# Refining a nanobody against a bacterial mRNA interferase

Target mRNA interferase: MVDYQWGVFWANLDPARGSEQAGVRPVLVVSVEEVNKVLPVLTVLSLTSLKEGRKIYPVEVFLPASETGLPRDSIAMAYQIRSIAKSRLGEKCGAIVSASLREQIRSAVKLYLDL

Starting nanobody: QVQLVETGGGLVQPGGSLRLSCTASGFTVSDYYMRWVRQAPGKGLEWLSGIRAGDGKKTYADSVKGRFTISRDNAKNTLYLQMNSLQPDDTAVYFCAAQEEIDYGDGYHRFPKSYWGQGTQVTVSS

In silico complex, binder last:
């Protein structure tokens, strides 16, 4: 059984349709695992690497490499929330294990989506 | 031919130490994000430590911080994991892995290349 939720995976977003983001990038699975088990899609947040001087806004979460296993310190962007097919996922490259980070992710998504 | 070969696993008593080695061929370890990952019986893969391409910044999972040390010897093209204060919970197959360094703000259109060793068994038992 594959656990998707709170995993970070490389995802191939090609081909994209319309104005969708394209290319290969890490994505964090946020959809609940009970649904992940039965549907062919997942809901994810795209990540970007943290650059010097980058301001982190309330709809974003800092993801330290030391807590996630990611190759770089990264930012999860709640405004990059999207559904993707499971077939777009490549190798797992990290995970969110910390309860504190998971709560920060939930809070950023709630803020962005007015929940 | 790209290859990663782990050595140094074995049986050790609780509190003991082991040093794992991972020798790479077909690529240069300092150009890749190098990692140690383990899989305990019946469990998924657990990332333990990584060393970044170029500057060599080291990172550790909280579960091993203070006990495990990652290092690399660029002249020997070899990655190491020094494991101290081993406990039964550290029993697992330990893998060396390499991932191509990419800046994932740039929109690459192919998966980064990834290479894995076959793993080496570490057993911590009285």
């Amino acid at each position: 059984m594959v656990d998707y939720q709170w995993g970070v995976f490389w995802a191939n977003l090609d081909p994209a349709r319309g104005s969708e983001q394209a290319g290969v990038r890490p994505v964090l699975v946020v959809s609940v695992e009970e649904v992940n088990k039965v549907l062919p899609v997942l809901t994810v947040l795209s990540l970007t690497s943290l650059k010097e001087g980058r301001k982190i806004y309330p709809v974003e979460v800092f993801l330290p490499a030391s807590e996630t296993g990611l190759p770089r310190d990264s930012i999860a962007m709640a405004y990059q929330i999207r559904s993707i097919a499971k077939s777009r996922l490549g190798e797992k490259c990290g995970a969110i294990v910390s309860a504190s980070l998971r709560e920060q992710i939930r809070s950023a998504v709630k803020l962005y989506l007015d929940l | 031919q790209v290859q990663l070969v782990e050595t140094g696993g074995g049986l050790v008593q609780p509190g003991g130490s082991l040093r794992l080695s991972c020798t790479a061929s077909g690529f240069t370890v300092s150009d890749y994000y190098m990692r140690w990952v383990r899989q305990a019986p019946g469990k998924g893969l657990e990332w333990l430590s990584g060393i970044r391409a170029g500057d060599g910044k080291k990172t550790y999972a909280d579960s091993v911080k203070g006990r495990f040390t990652i290092s690399r010897d660029n002249a020997k093209n070899t990655l190491y994991l020094q494991m101290n204060s081993l406990q039964p919970d550290d029993t697992a197959v330990y893998f060396c892995a390499a991932q191509e360094e990419i800046d994932y703000g740039d929109g690459y259109h192919r998966f980064p290349k990834s290479y894995w060793g076959q793993g080496t068994q570490v057993t911590v038992s009285s």

The site spanned the target's strands around Trp10 and Val24, the stretch from Thr48 to Lys51, and loops bearing Pro71, Arg72 and Glu91. The nanobody engaged it mainly through CDR3, with support from CDR1, CDR2 and the framework.

Every structure and binding outcome here was computed, not measured. Numbering is sequential along each chain rather than following an antibody scheme. Mutated residues always belong to the nanobody, and their contact partners to the target.

## 1. Y33T, G107Q, Y108T and F111L

The nanobody's Tyr33 touched target Gly69 and Pro71, Tyr108 paired backbones with Val24, and Phe111 lay against Trp10 and its neighbors; Gly107 had no stable partner. The candidate came out behind the starting design in the prediction. No reliable pose emerged, perhaps because three aromatic rings disappeared together.

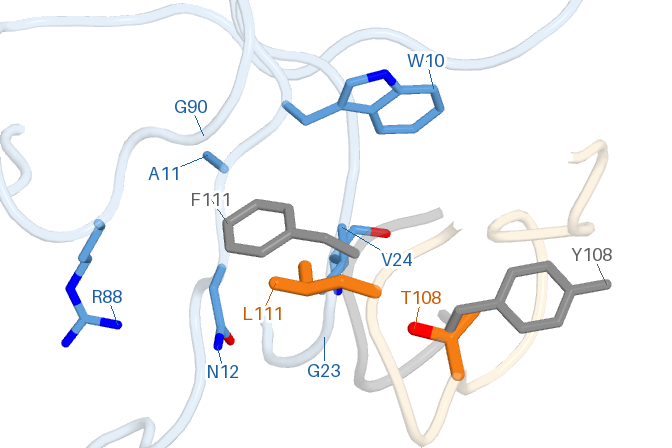
F111L and Y108T are overlaid on the starting pose near Trp10, Asn12 and Val24, with old side chains gray, new ones orange and target residues blue. Dashes in these pictures mark polar contacts in a single prediction; the discussion ignores those that don't recur across predictions.

## 2. G105S

Gly105 in CDR3 only grazed the target's Thr48. Computed binding went up with serine, making this candidate the current lead. Ser105 hydrogen-bonded through its backbone to Thr48 and Ser49 and rested against Lys51. Being less flexible than glycine, it may have steadied the loop.

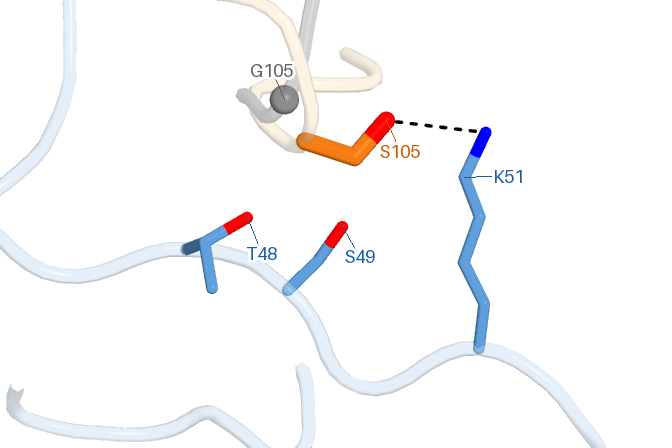
G105S is shown with target Thr48, Ser49 and Lys51.

## 3. E100D, Y104W, D106R and Y108N

Tyr104 sat among target residues including Trp10, Pro26 and Arg72, and Tyr108 bonded to Val24's backbone. Asp106 skimmed Ala22 and Arg25, while Glu100 had no lasting contact. The combination was predicted to be highly advantageous and became the current lead.

Trp104 additionally reached Leu70 and Pro71 and made backbone hydrogen bonds with Thr48 and Ser49. Asn108 added a hydrogen bond to Val24's backbone. The larger ring and the amide plausibly both helped, but this candidate could not separate the four mutations.

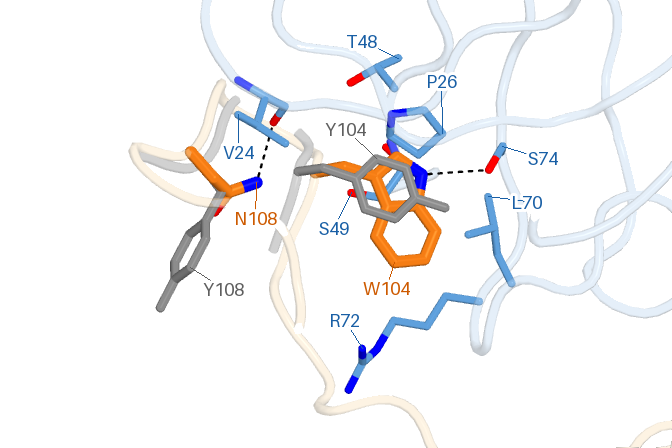
Y104W and Y108N appear with target Val24, Pro26, Thr48, Leu70 and Arg72.

## 4. R110Y

Arg110 in CDR3 made only glancing contact with target Val24. Tyrosine was predicted to be harmful. It remained just as peripheral, but the nanobody's Trp104 lost its bonds to Thr48 and Ser49, suggesting an indirect effect on loop shape.

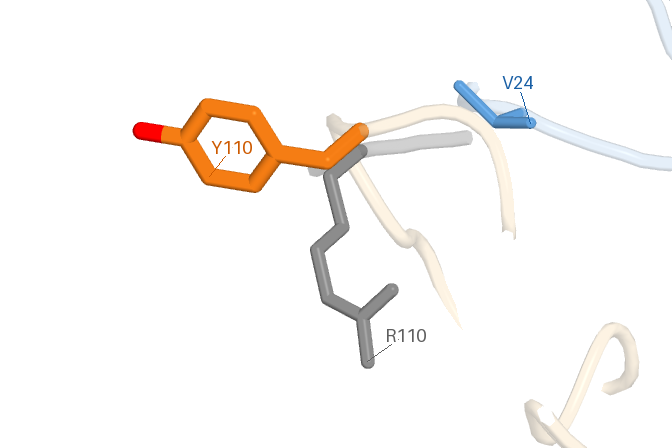
R110Y is shown beside target Val24.

## 5. N108L

Asn108 both packed against and hydrogen-bonded to target Val24. With leucine, computed binding fell sharply. Leu108 kept the backbone pairing and touched Trp10 and Val24, but its side chain cannot form hydrogen bonds. Added hydrophobic contact apparently could not replace the amide's bond.

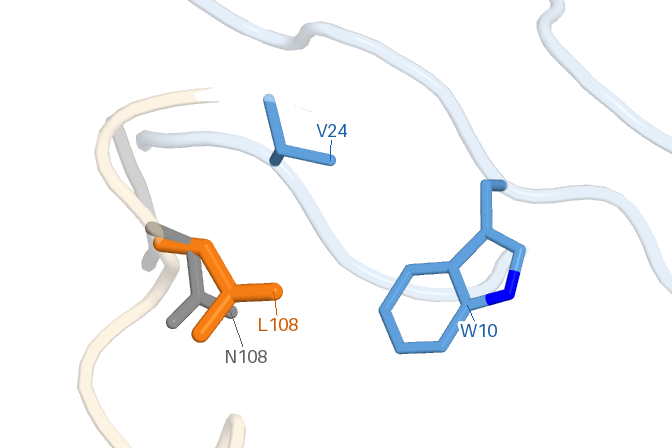
N108L appears with target Trp10 and Val24.

## 6. R110H

Arg110, at the fringe of target Val24, was changed to histidine. This candidate scored below the current lead. His110 hardly engaged Val24, while the nanobody's Tyr33 and Arg35 lost bonds to the backbones of Leu70 and Cys93, respectively. As with tyrosine, the cost seemed indirect.

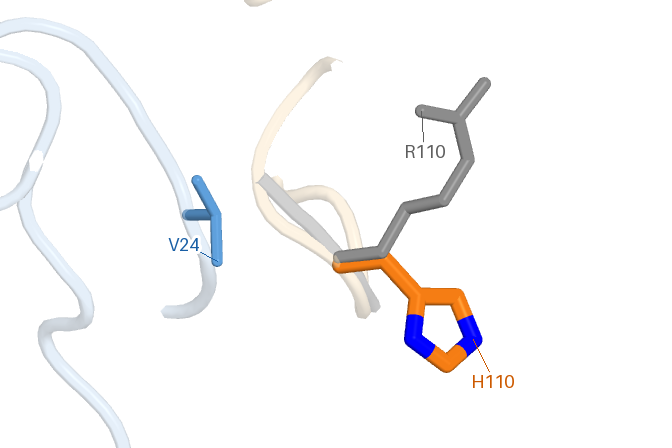
R110H is shown beside target Val24.

## 7. R35P, R52F, S105R and S114N

Arg35 bonded to the target backbone at Gly69 and Cys93, and Arg52 lay against Pro71 and Arg72. Ser105 bonded to Ser49, and Ser114 to Glu91. The set was predicted to be very damaging, and the complex could not be modelled confidently. Proline may have distorted its strand, or Arg105 may have been repelled by target Lys51.

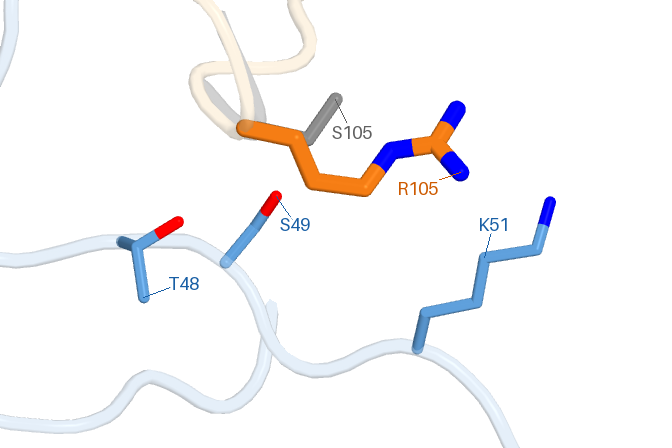
S105R appears with target Thr48, Ser49 and Lys51.

## 8. T59F

Thr59 in CDR2 lightly brushed target Ala65. Phenylalanine was predicted to be harmless but no advantage, so the current lead stayed. The ring packed against Ala65 and Pro71, a gain possibly offset by hydrogen bonds lost from the nanobody's Tyr33 and Arg35.

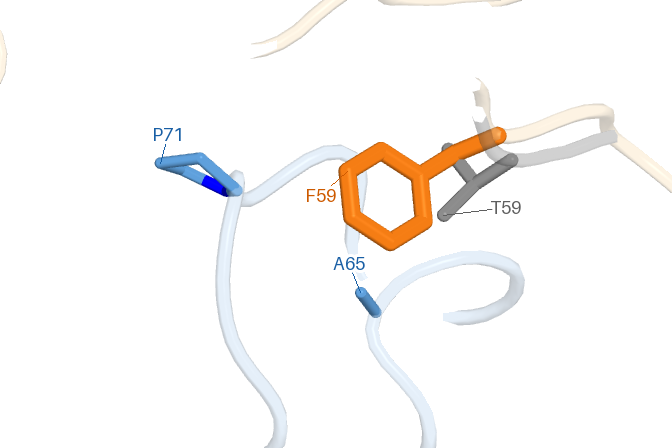
T59F is shown with target Ala65 and Pro71.

## 9. Y33F and E101D

Tyr33 covered target Gly69, Leu70 and Pro71 and hydrogen-bonded to that loop's backbone. Glu101 touched Pro71 and formed a salt bridge with Arg72. The pair came out ahead in the prediction and was carried forward.

Phe33 kept the packing without the hydroxyl's bonds, Asp101 kept the bridge, and the nanobody's Ile102 gained a backbone bond to Arg72. The trimmed side chains may have allowed a closer fit, though neither was tested alone.

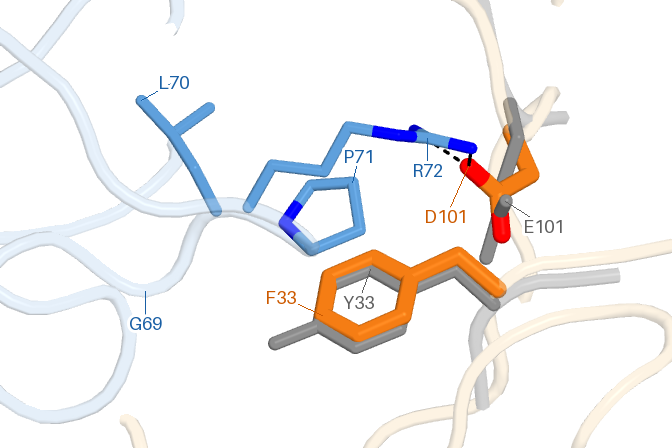
Y33F and E101D appear with target Gly69, Leu70, Pro71 and Arg72.

## 10. F33I

Phe33 in CDR1 rested on the target loop from Gly69 to Pro71. Isoleucine scored far below the current lead and gave no dependable pose. Hydrophobicity alone seemed insufficient, perhaps because a flat aromatic face stacks on proline better than a branched chain does.

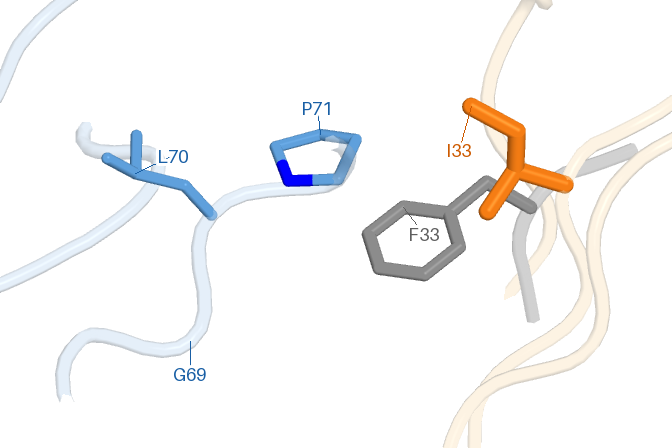
F33I is shown with target Gly69, Leu70 and Pro71.

## 11. Q99V, D103E, W104I and R106D

Gln99 bonded to target Trp10 and Glu91, and Asp103 bridged Lys51 and Arg72. Trp104 filled the space between Trp10, Thr48 and Pro71, while Arg106 grazed Arg25. Computed binding went down.

Asp106 gained a salt bridge with Arg25, but Val99 lost steady contact, Glu103 formed neither bridge, and Ile104 covered less surface. Together these losses probably outweighed the new charge pair.

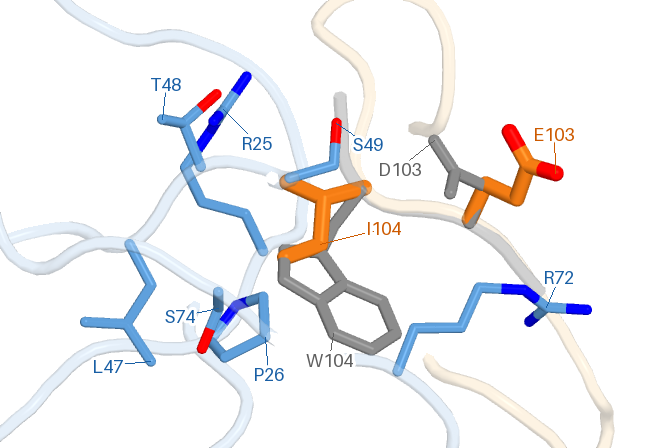
W104I and D103E appear with target Arg25, Pro26, Thr48 and Arg72.

## 12. F33W and F111P

Phe33 lay along the target's Pro71 loop, and Phe111 contacted Trp10, Ala11, Asn12, Val24 and Gly90. This candidate came out far behind in the prediction. Trp33 preserved the loop contacts, whereas Pro111 retained only Val24. That points toward the proline, although a cost from tryptophan cannot be excluded.

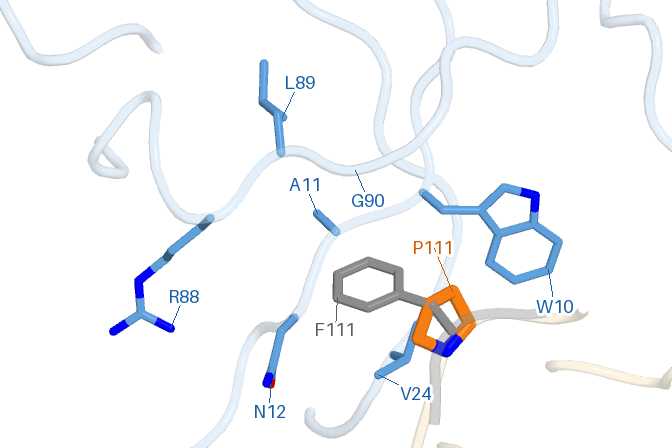
F111P is shown with target Trp10, Asn12, Val24 and Gly90.

## 13. G107D

Gly107 passed lightly over the target from Ala22 to Arg25. Aspartate was predicted to be harmful. It found no stable partner, and the nanobody's Asn108 stopped packing against Val24. Glycine may permit a loop shape that aspartate disfavors.

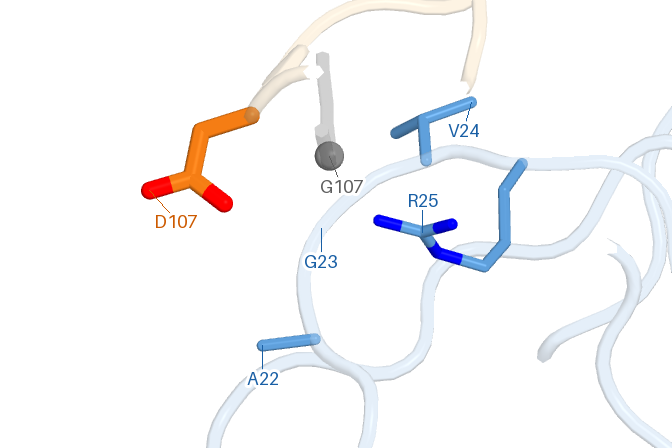
G107D appears with target Ala22, Gly23, Val24 and Arg25.

## 14. I102Y

Ile102 leaned on target Trp10 and bonded through its backbone to Arg72. Tyrosine sent computed binding steeply down. It touched Trp10 and Val24, but the Arg72 bond vanished, as did the bond from nanobody Trp104 to target Ser74. The bulkier ring probably displaced neighboring parts of CDR3.

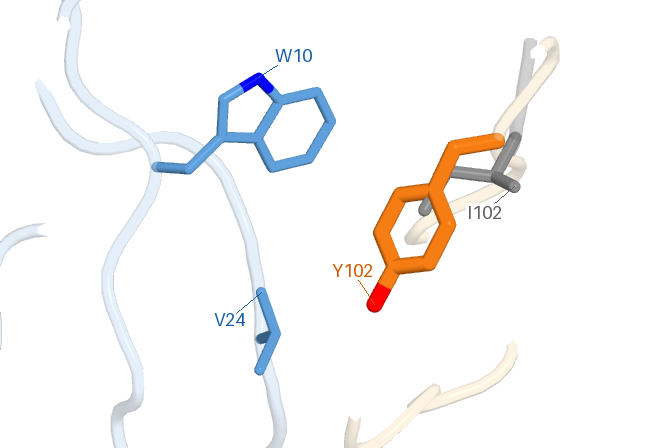
I102Y is shown with target Trp10 and Val24.

## 15. R35A, R52G, T59V and D103A

Arg35 bonded to target Gly69 and Cys93, and Arg52 to Pro71. Thr59 touched Ser66, while Asp103 engaged Ser49, Lys51 and Arg72. These mutations were predicted to be severely damaging. No trustworthy pose remained, plausibly because several polar anchors were removed at once.

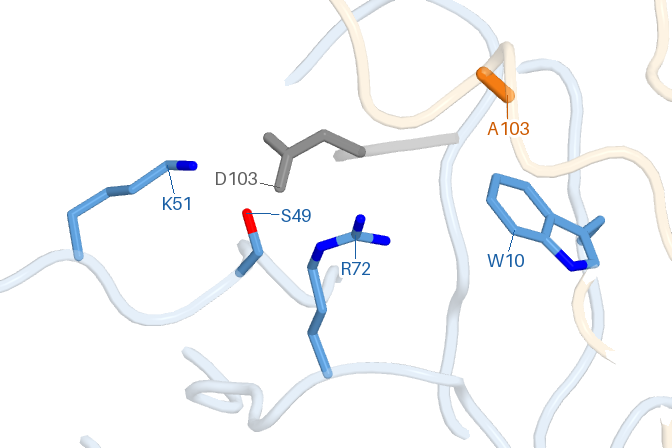
D103A is overlaid on the current lead's pose near target Trp10, Ser49, Lys51 and Arg72.

## 16. I102E and S114H

Ile102 contacted target Trp10 and Arg72, and Ser114 hydrogen-bonded to Glu91. The candidate scored far below the current lead. Glu102 left Trp10 and scarcely reached Arg72, while His114 touched Glu91 without the bond. Either a charge in a nonpolar spot or the missing bond could have contributed.

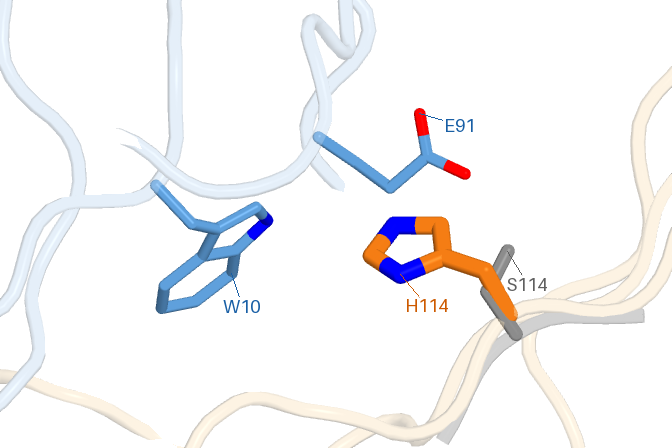
S114H appears with target Trp10 and Glu91.

## 17. F33Y, W104Y, R106E and H109E

Phe33 covered the target's Pro71 loop, and Trp104 packed broadly, including against Leu47, Leu70 and Pro71. Arg106 and His109 merely skimmed Arg25 and Val24, respectively. Computed binding dropped greatly.

Both tyrosines made hydrogen bonds but packed less extensively, and both glutamates stayed peripheral. Reduced packing and the loss of nanobody Arg35's bonds to the target backbone may explain the decline.

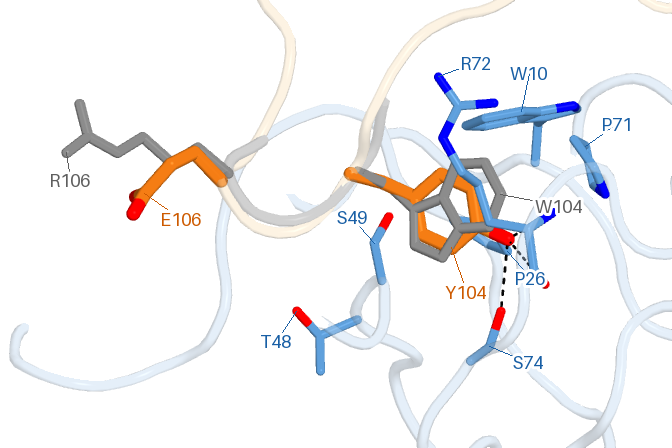
W104Y and R106E are shown with target Trp10, Pro26, Ser49, Arg72 and Ser74.

## The resulting design

Candidate 9 was the best overall, carrying Y33F, E100D, E101D, Y104W, G105S, D106R and Y108N. It came out far ahead of the starting nanobody in the prediction, with a confidently modelled interface.

Final nanobody: QVQLVETGGGLVQPGGSLRLSCTASGFTVSDYFMRWVRQAPGKGLEWLSGIRAGDGKKTYADSVKGRFTISRDNAKNTLYLQMNSLQPDDTAVYFCAAQDDIDWSRGNHRFPKSYWGQGTQVTVSS

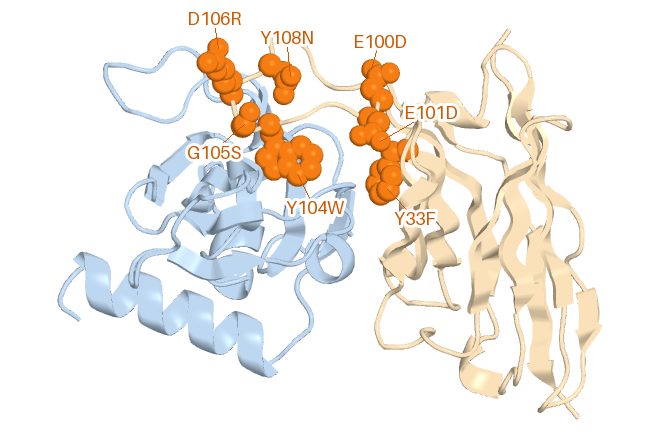
The final complex shows the target in pale blue, the nanobody in pale orange and the mutated side chains as orange spheres.

## What this target wants from a binder

The predictions favor aromatic anchors on the nanobody: Phe33 against target Pro71, Trp104 between Trp10, Thr48 and Pro71, and Phe111 over Trp10 and Val24. Evidence for the latter two came only from combined mutations.

Around these anchors, they favor aliphatic Ile102, small Ser105, flexible Gly107 and an Asn108 amide facing the target's Val24 backbone. The preferred model also sets acidic Asp101 and Asp103 against the target's basic Lys51–Arg72 patch, Arg35 against its backbone, and Gln99 and Ser114 against its Glu91.

The predictions disfavor isoleucine at nanobody position 33, tyrosine at 102, leucine at 108, and removing several polar anchors together. They also caution against treating light contact as freedom to mutate, since every tested replacement of Gly107 or Arg110 lowered computed binding.